# Tuning an antibody Fv against a Hymenobacter response regulator

The target was a response regulator from Hymenobacter: MPKLSCIILVDDDSTTNYLNHSLLLRLEAADRLLTATNGQHALDLLHQHQPTTAAPDTLILLDVQMPVMDGYSFVETYAQLPASRHSIIVVTLTTPLPSHNITRLKQHNVAGFVHKPLTTEKVHQLLKTYFSHLEPDC

The starting Fv, numbered sequentially along each chain: VH: EVQLVESGGGLVQPGGSLRLSCAASGFTISLLLMHWVRQAPGKGLEWVASIDAYDGNTYYADSVKGRFTISADTSKNTAYLQMNSLRAEDTAVYYCARELTHGLDYWGQGTLVTVSS VL: DIQMTQSPSSLSASVGDRVTITCRASQRVDENSFVAWYQQKPGKAPKLLIYSTSNLQSGVPSRFSGSRSGTDFTLTISSLQPEDFATYYCQQDDDGYIVTFGQGTKVEIK

Computed backbone of the complex, before any changes:
Amino acid sequence: MPKLSCIILVDDDSTTNYLNHSLLLRLEAADRLLTATNGQHALDLLHQHQPTTAAPDTLILLDVQMPVMDGYSFVETYAQLPASRHSIIVVTLTTPLPSHNITRLKQHNVAGFVHKPLTTEKVHQLLKTYFSHLEPDC
Amino acid sequence: EVQLVESGGGLVQPGGSLRLSCAASGFTISLLLMHWVRQAPGKGLEWVASIDAYDGNTYYADSVKGRFTISADTSKNTAYLQMNSLRAEDTAVYYCARELTHGLDYWGQGTLVTVSS
Amino acid sequence: DIQMTQSPSSLSASVGDRVTITCRASQRVDENSFVAWYQQKPGKAPKLLIYSTSNLQSGVPSRFSGSRSGTDFTLTISSLQPEDFATYYCQQDDDGYIVTFGQGTKVEIK
Repeated sequence: MPKLSCIILVDDDSTTNYLNHSLLLRLEAADRLLTATNGQHALDLLHQHQPTTAAPDTLILLDVQMPVMDGYSFVETYAQLPASRHSIIVVTLTTPLPSHNITRLKQHNVAGFVHKPLTTEKVHQLLKTYFSHLEPDC
Repeated sequence: EVQLVESGGGLVQPGGSLRLSCAASGFTISLLLMHWVRQAPGKGLEWVASIDAYDGNTYYADSVKGRFTISADTSKNTAYLQMNSLRAEDTAVYYCARELTHGLDYWGQGTLVTVSS
Repeated sequence: DIQMTQSPSSLSASVGDRVTITCRASQRVDENSFVAWYQQKPGKAPKLLIYSTSNLQSGVPSRFSGSRSGTDFTLTISSLQPEDFATYYCQQDDDGYIVTFGQGTKVEIK
């Protein structure tokens, strides 16, 4: 399984962030594990993160329903930034979204969707699917 | 390690039916979009259908709408194209491909469908 | 329904030449419209070169680049190599689901 440069957890639920952080740490999924409780906090953290390669090396796990800056606003803002090409955004969901919301998110380079809770199997599927270019032992 | 393998092509009479399969390995089909794209002999690429296996949404080219059905079985990590009421102009190599971020980054080798009397 | 008009339909060029292929969208597209570029050699499946208009696919040589000006999307090969003899396609999607290909550009090496 590839090890990423950075995984950023964006969720207003501190319990979800704690559990997901503990899982990703145990799996050794990335060099840096960051948590944000809203979209603006996520933007600030991404501004401070320096990309290491031209290819995507950062996973953003995003809850789209947050109070200060919701996930839709985050995605639309971040898609305009050149740094976004180094990140893969996967939206985390508790309940399915209406089709027009899915379309809106994909228009702004959201790669996919995963239902909560995050599990070992789901993390492995995400890494294999989206980060195969970081193939092991490179 | 990402692989897409099409199967189910062959010779079929006009008005007949055929089911194509696209077995995927090295990734999970419900995490991205799957497409069927065809290429008639000596011609360009023509998109046929797409499916988002996450929510079940499907889309079709006008030339096949009502005749073809795209589907997915996430437990088998396989996409399908059911082709009914086949016509001579459906003769083509049929590719399956995945779409990650506004580009079809992996393609199968294709399966030939020939519709001829 | 967006149509992609690709030009030229064919061209001949020498090794080392700069080659430019253009795709024009038939309808107004917004700032979040994206184009991909593919290379196809005879008897082979297409190979992705450029995704999201300007992003180089992993493993593709840096002589390939993509750009946009309005409704015009451009693939550039900065210094044509012998292995670049192929047919090139542009592709645009409508909201990620409905896909439209250009008719293709055949590049022949003189």

All structures and outcomes here were computed, and none was measured in the lab.

## The heavy-chain loops and the CDR-L2 flank

In the first trial, VH H102Q with VL N55E was predicted to weaken binding severely. VH H102 had hydrogen-bonded to target N109 and the K106 backbone, while VL N55 only grazed target R85. The variant could not be placed reliably. Glutamine may not reproduce the histidine ring's bonding geometry, but either substitution could have been responsible.

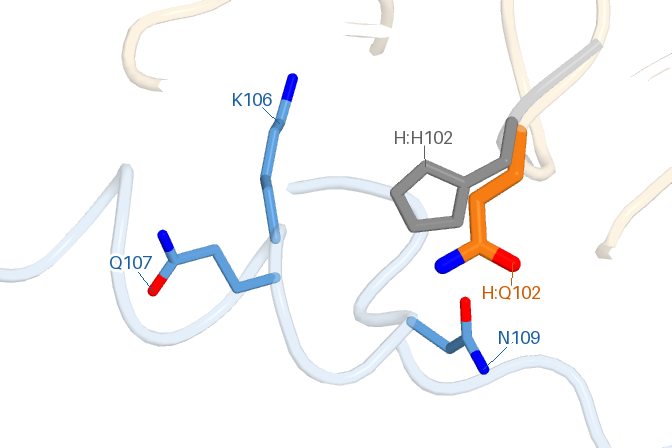
VH H102Q overlaid on the earlier pose near target K106, Q107 and N109, with the old side chain gray, the new one orange and target residues blue. Throughout, dashed lines are the polar contacts of just the one model drawn; the description keeps to bonds found in a majority of the models.

VH L31A/Y54L was expected to test far behind the current lead, still the starting Fv. VH L31 had nestled against target Q125, L126, T129 and Y130, and VH Y54 against target L93, F113 and H115, also hydrogen-bonding to H115. No convincing complex remained, plausibly because shrinking both side chains removed too much nonpolar packing.

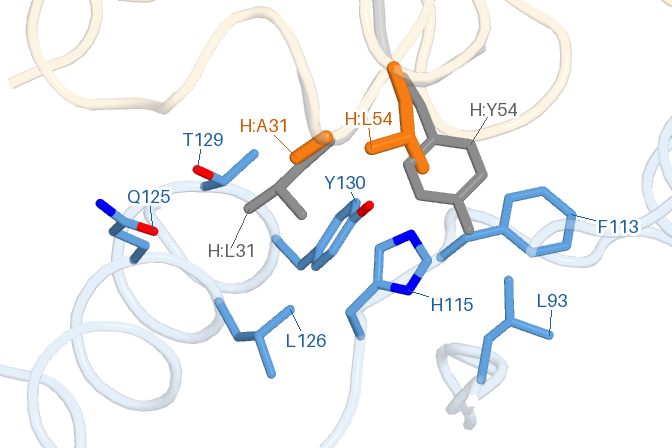
VH L31A/Y54L overlaid on the earlier pose, with target L93, F113, H115, Q125, L126, T129 and Y130.

Relative to the current lead, VL Y51M left predicted affinity about unchanged and was not kept. This framework tyrosine only brushed target P56, so there was apparently little to lose when methionine made no lasting contact.

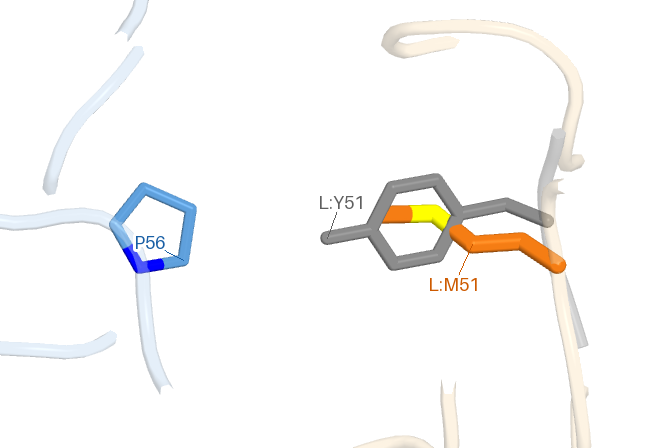
VL Y51M beside target P56.

VH T28N/Y54D did major harm to modelled binding. VH T28 had rested on target Q125, with a backbone hydrogen bond to target T129, and the variant had no dependable pose. Aspartate would put a charge against the greasy target L93 and F113, a plausible cost, although neither substitution was tried alone.

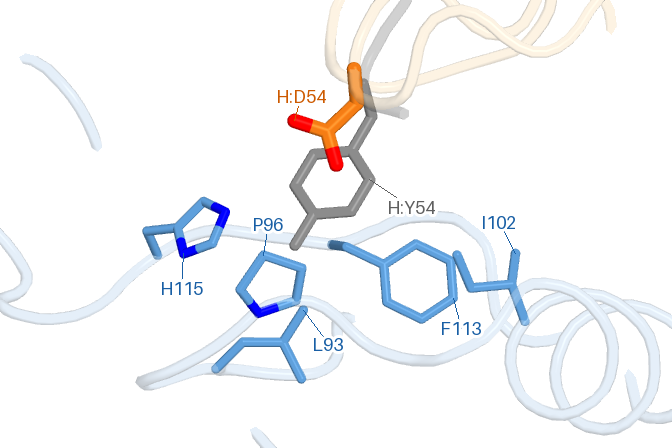
VH Y54D overlaid on the earlier pose, with target L93, P96, I102, F113 and H115.

If tested, VH N57S/L100G was expected to trail the current lead badly. VH N57 had hydrogen-bonded to target S99, and VH L100 had leaned on target Y130. The new binding mode was uncertain. Serine has a shorter reach, while glycine removes the side chain and can loosen a loop, so both may have contributed.

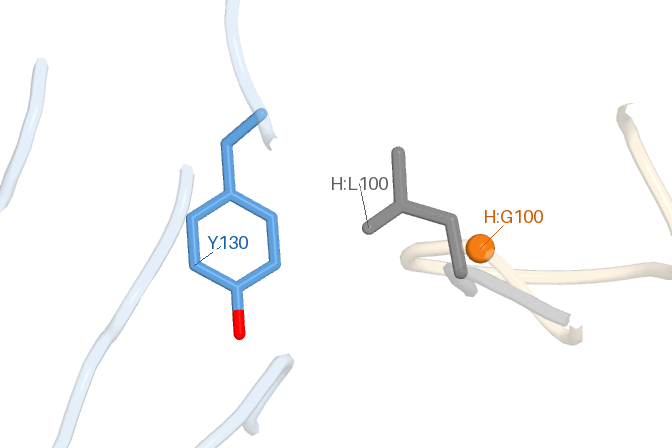
VH L100G overlaid on the earlier pose beside target Y130.

## The loops around target K106 and N109

Compared with the current lead, VL F34Y raised predicted affinity and was carried forward. In CDR-L1, phenylalanine had only skimmed target Q107 and N109, whereas tyrosine packed against N109 and hydrogen-bonded to it. Adding a hydroxyl while keeping the ring seemed to suit this polar spot.

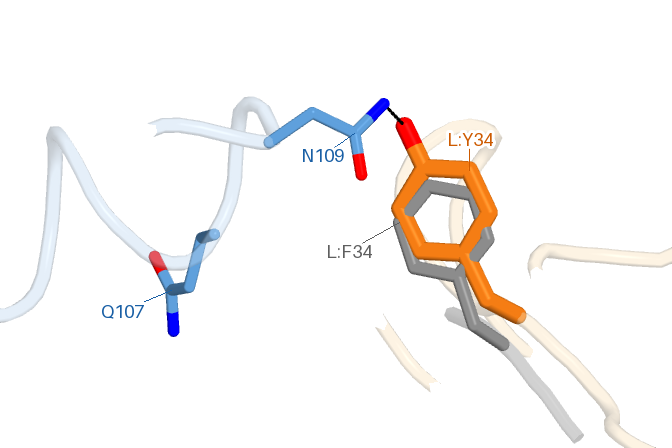
VL F34Y with target Q107 and N109.

VL S52E/Y97R was predicted to impair binding greatly. VL S52 had lightly touched target N109, and VL Y97 in CDR-L3 had done the same with target I102, T103 and K106. No trustworthy pose emerged. Arginine might have been repelled by K106, but such faint contacts did not explain the size of the drop.

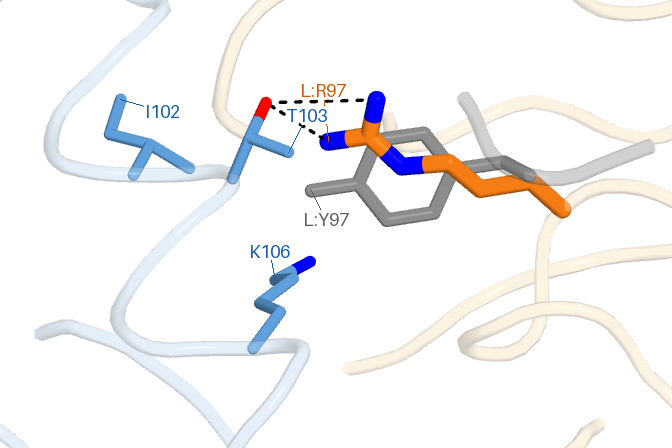
VL Y97R with target I102, T103 and K106.

VH L32P/H102Q was forecast to finish well behind the current lead. VH L32 had lain against target T129, VH H102 had bonded to target N109, and the variant could not be positioned with confidence. Proline may have distorted CDR-H1. Glutamine at VH 102 had now featured in two large setbacks, though never by itself.

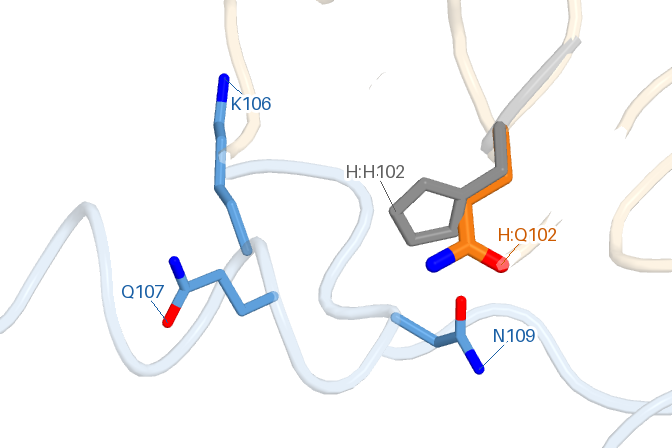
VH H102Q overlaid on the earlier pose, with target K106, Q107 and N109.

Against the current lead, VH T101Q with VL S54D increased modelled affinity, and both were kept. At VH 101, glancing contacts moved from target I88, N109 and A111 to P56, S87 and I88. VL D54 just reached target R85, where serine had made no consistent contact. VH H102 also regained its bond to the target K106 backbone, while VL Y34 lost its bond to target N109. An acid near arginine could have helped, but the credit could not be divided.

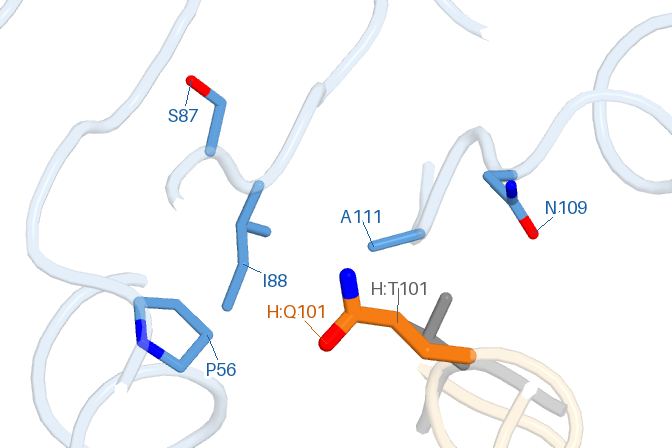
VH T101Q with target P56, S87, I88, N109 and A111.

## CDR-H3 and its neighbours

VH Y106T cut computed binding sharply. This CDR-H3 tyrosine had made only marginal contact with target S132, and threonine made none that persisted. That small loss did not account for the result.

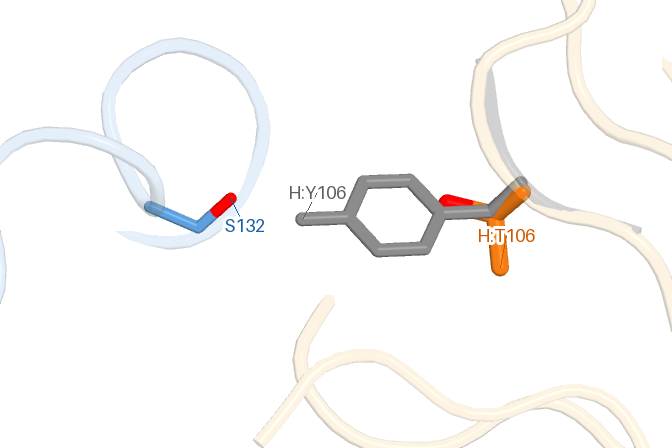
VH Y106T beside target S132.

If tested, VH L33A/G103Y was expected to beat the current lead, and it took over that role. VH L33 had grazed target K106, but neither new residue held a target contact. Instead, VH L32 replaced VH L31 against target Y130, and VH Y54 exchanged packing on target H115 for packing on I102 and a hydrogen bond to the L97 backbone. The pair may have worked indirectly, by reseating the loops.

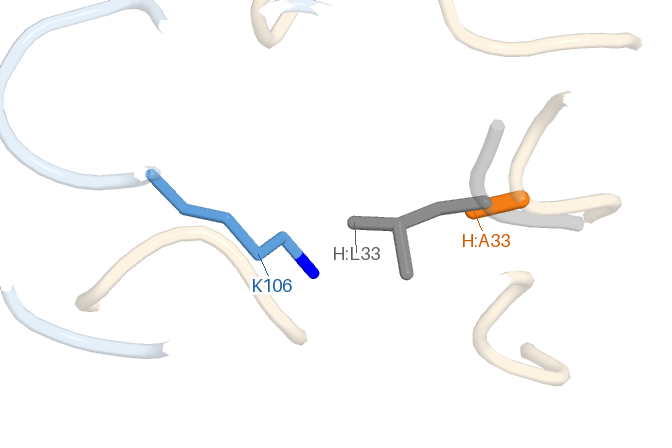
VH L33A beside target K106.

With the current lead as the baseline, VH R98P lowered predicted affinity drastically. At the base of CDR-H3, arginine had hydrogen-bonded to target S132 and the T129 backbone. Proline cannot donate those bonds and constrains the main chain, either of which could explain why no credible pose was found.

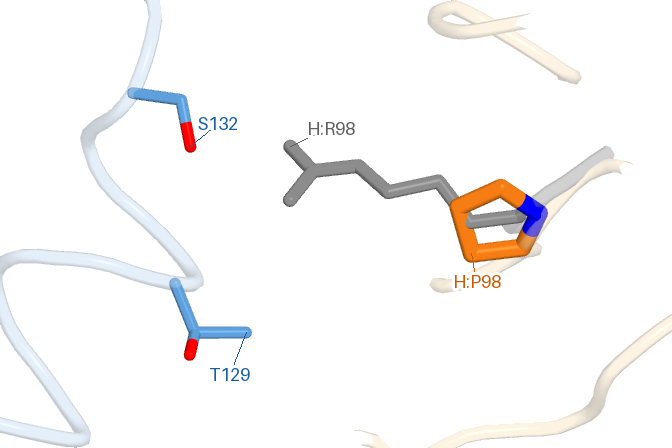
VH R98P overlaid on the earlier pose, with target T129 and S132.

VH Y106L was predicted to damage binding heavily. Tyrosine by now packed against target S132, and leucine did not. VH R98 lost its bond to the target T129 backbone, while VH L31, L32 and Y54 slipped back toward their earlier contacts. Since both a polar and an aliphatic replacement had fared poorly, the aromatic ring may have been bracing CDR-H3.

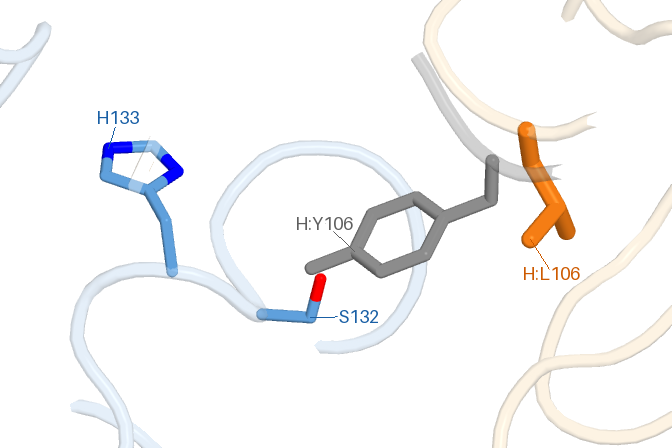
VH Y106L with target S132 and H133.

VH Q101I/H102K was expected to test behind the current lead. In that lead, VH Q101 bonded to the target N109 backbone and rested on A111; isoleucine touched both but could not make the bond. Lysine traded the histidine's bonds to target K106 and N109 for packing and a backbone bond at Q107. Several contacts elsewhere also went, including VL N55 on target R85. The polar network around N109 seemed preferable to these replacements.

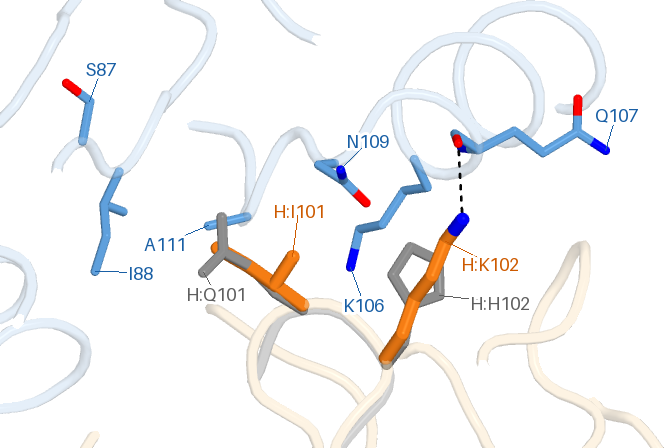
VH Q101I/H102K with target S87, I88, K106, Q107, N109 and A111.

## CDR-L3 and CDR-L1

Set against the current lead, VL D95G held predicted affinity near baseline and was not adopted. Aspartate had brushed target Q107, and glycine brushed Q107 and K106. The salt bridge to target K106 passed from VH D52 to VH E99. VL Y34 gained a bond to the target Q107 backbone, while VL Y97 lost one to target T103. These exchanges apparently cancelled out.

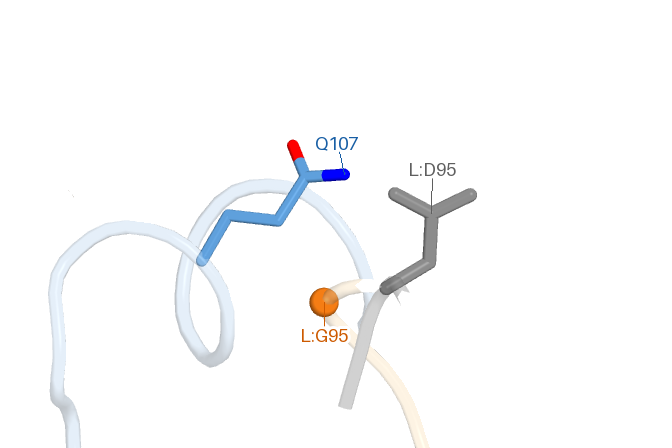
VL D95G beside target Q107.

VL N32L/Y34T was predicted to reduce binding steeply. At VL 32, light contacts shifted from target Q107 and H108 to A79 and Q80, and threonine at VL 34 lost the tyrosine's slight touch on target N109. Farther away, VH T28, L32 and Y54 each lost a contact, despite gains at VH L31 and VL Y97. Changing CDR-L1 may therefore have shifted how the whole Fv sat.

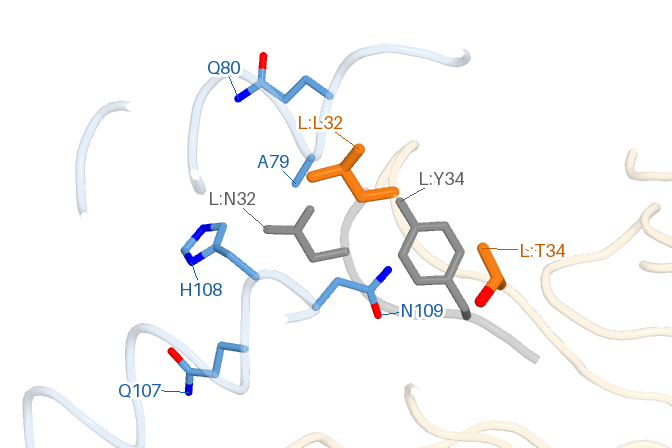
VL N32L/Y34T with target A79, Q80, Q107, H108 and N109.

If tested, VL E31K was expected to come out about level with the current lead, so it was not retained. Lysine packed against target Q80, which glutamate had only skimmed. Charge seemed to matter little beside this neutral residue.

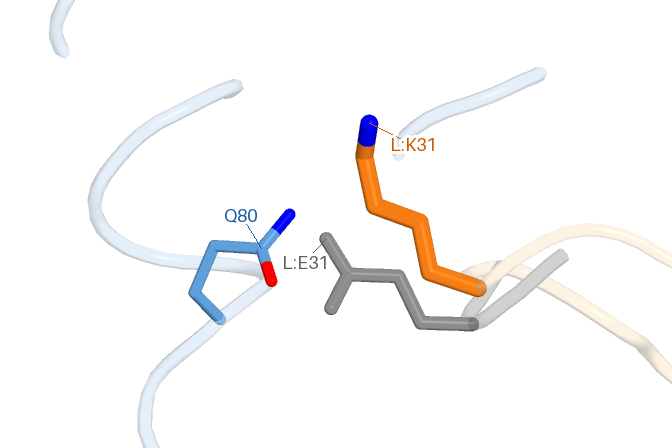
VL E31K beside target Q80.

## What this target wants from a binder

The best design carried VH L33A/T101Q/G103Y and VL F34Y/S54D. It had a confidently modelled interface and was predicted to bind far better than the start: VH: EVQLVESGGGLVQPGGSLRLSCAASGFTISLLAMHWVRQAPGKGLEWVASIDAYDGNTYYADSVKGRFTISADTSKNTAYLQMNSLRAEDTAVYYCARELQHYLDYWGQGTLVTVSS VL: DIQMTQSPSSLSASVGDRVTITCRASQRVDENSYVAWYQQKPGKAPKLLIYSTDNLQSGVPSRFSGSRSGTDFTLTISSLQPEDFATYYCQQDDDGYIVTFGQGTKVEIK

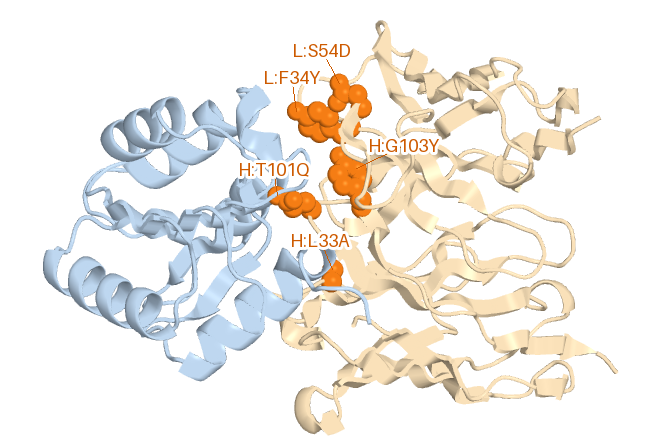
The final complex, with the target pale blue, the binder pale orange and side chains that differ from the start as orange spheres.

The predictions favored bulky, nonpolar cover for two target patches. VH F27, L31, L32 and L100, helped by VH T28, covered target Q125, L126, T129 and Y130. The aromatic VH Y54 covered target L93, I102 and F113.

Elsewhere they favored well-placed polar groups. VH R98 bonded to target T129 and S132, with the ring of VH Y106 against S132. VH Q101 and H102 bonded to target N109, and H102 also to the K106 backbone. The acids VH D52 and VL D54 paired with target K106 and R85, while VL N55 and Y97 bonded to target R85 and T103. Tyrosine was preferred to phenylalanine at VL 34, and the small VH A33 with the large VH Y103 helped as a pair without holding any target contact.

The clearest things to avoid, by these predictions, were proline at VH 98 and losing the ring at VH 106. Shrinking the nonpolar anchors or replacing VH H102 also looked risky, though that evidence came only from paired substitutions. VL 31, 51 and 95 each tolerated the one replacement tried.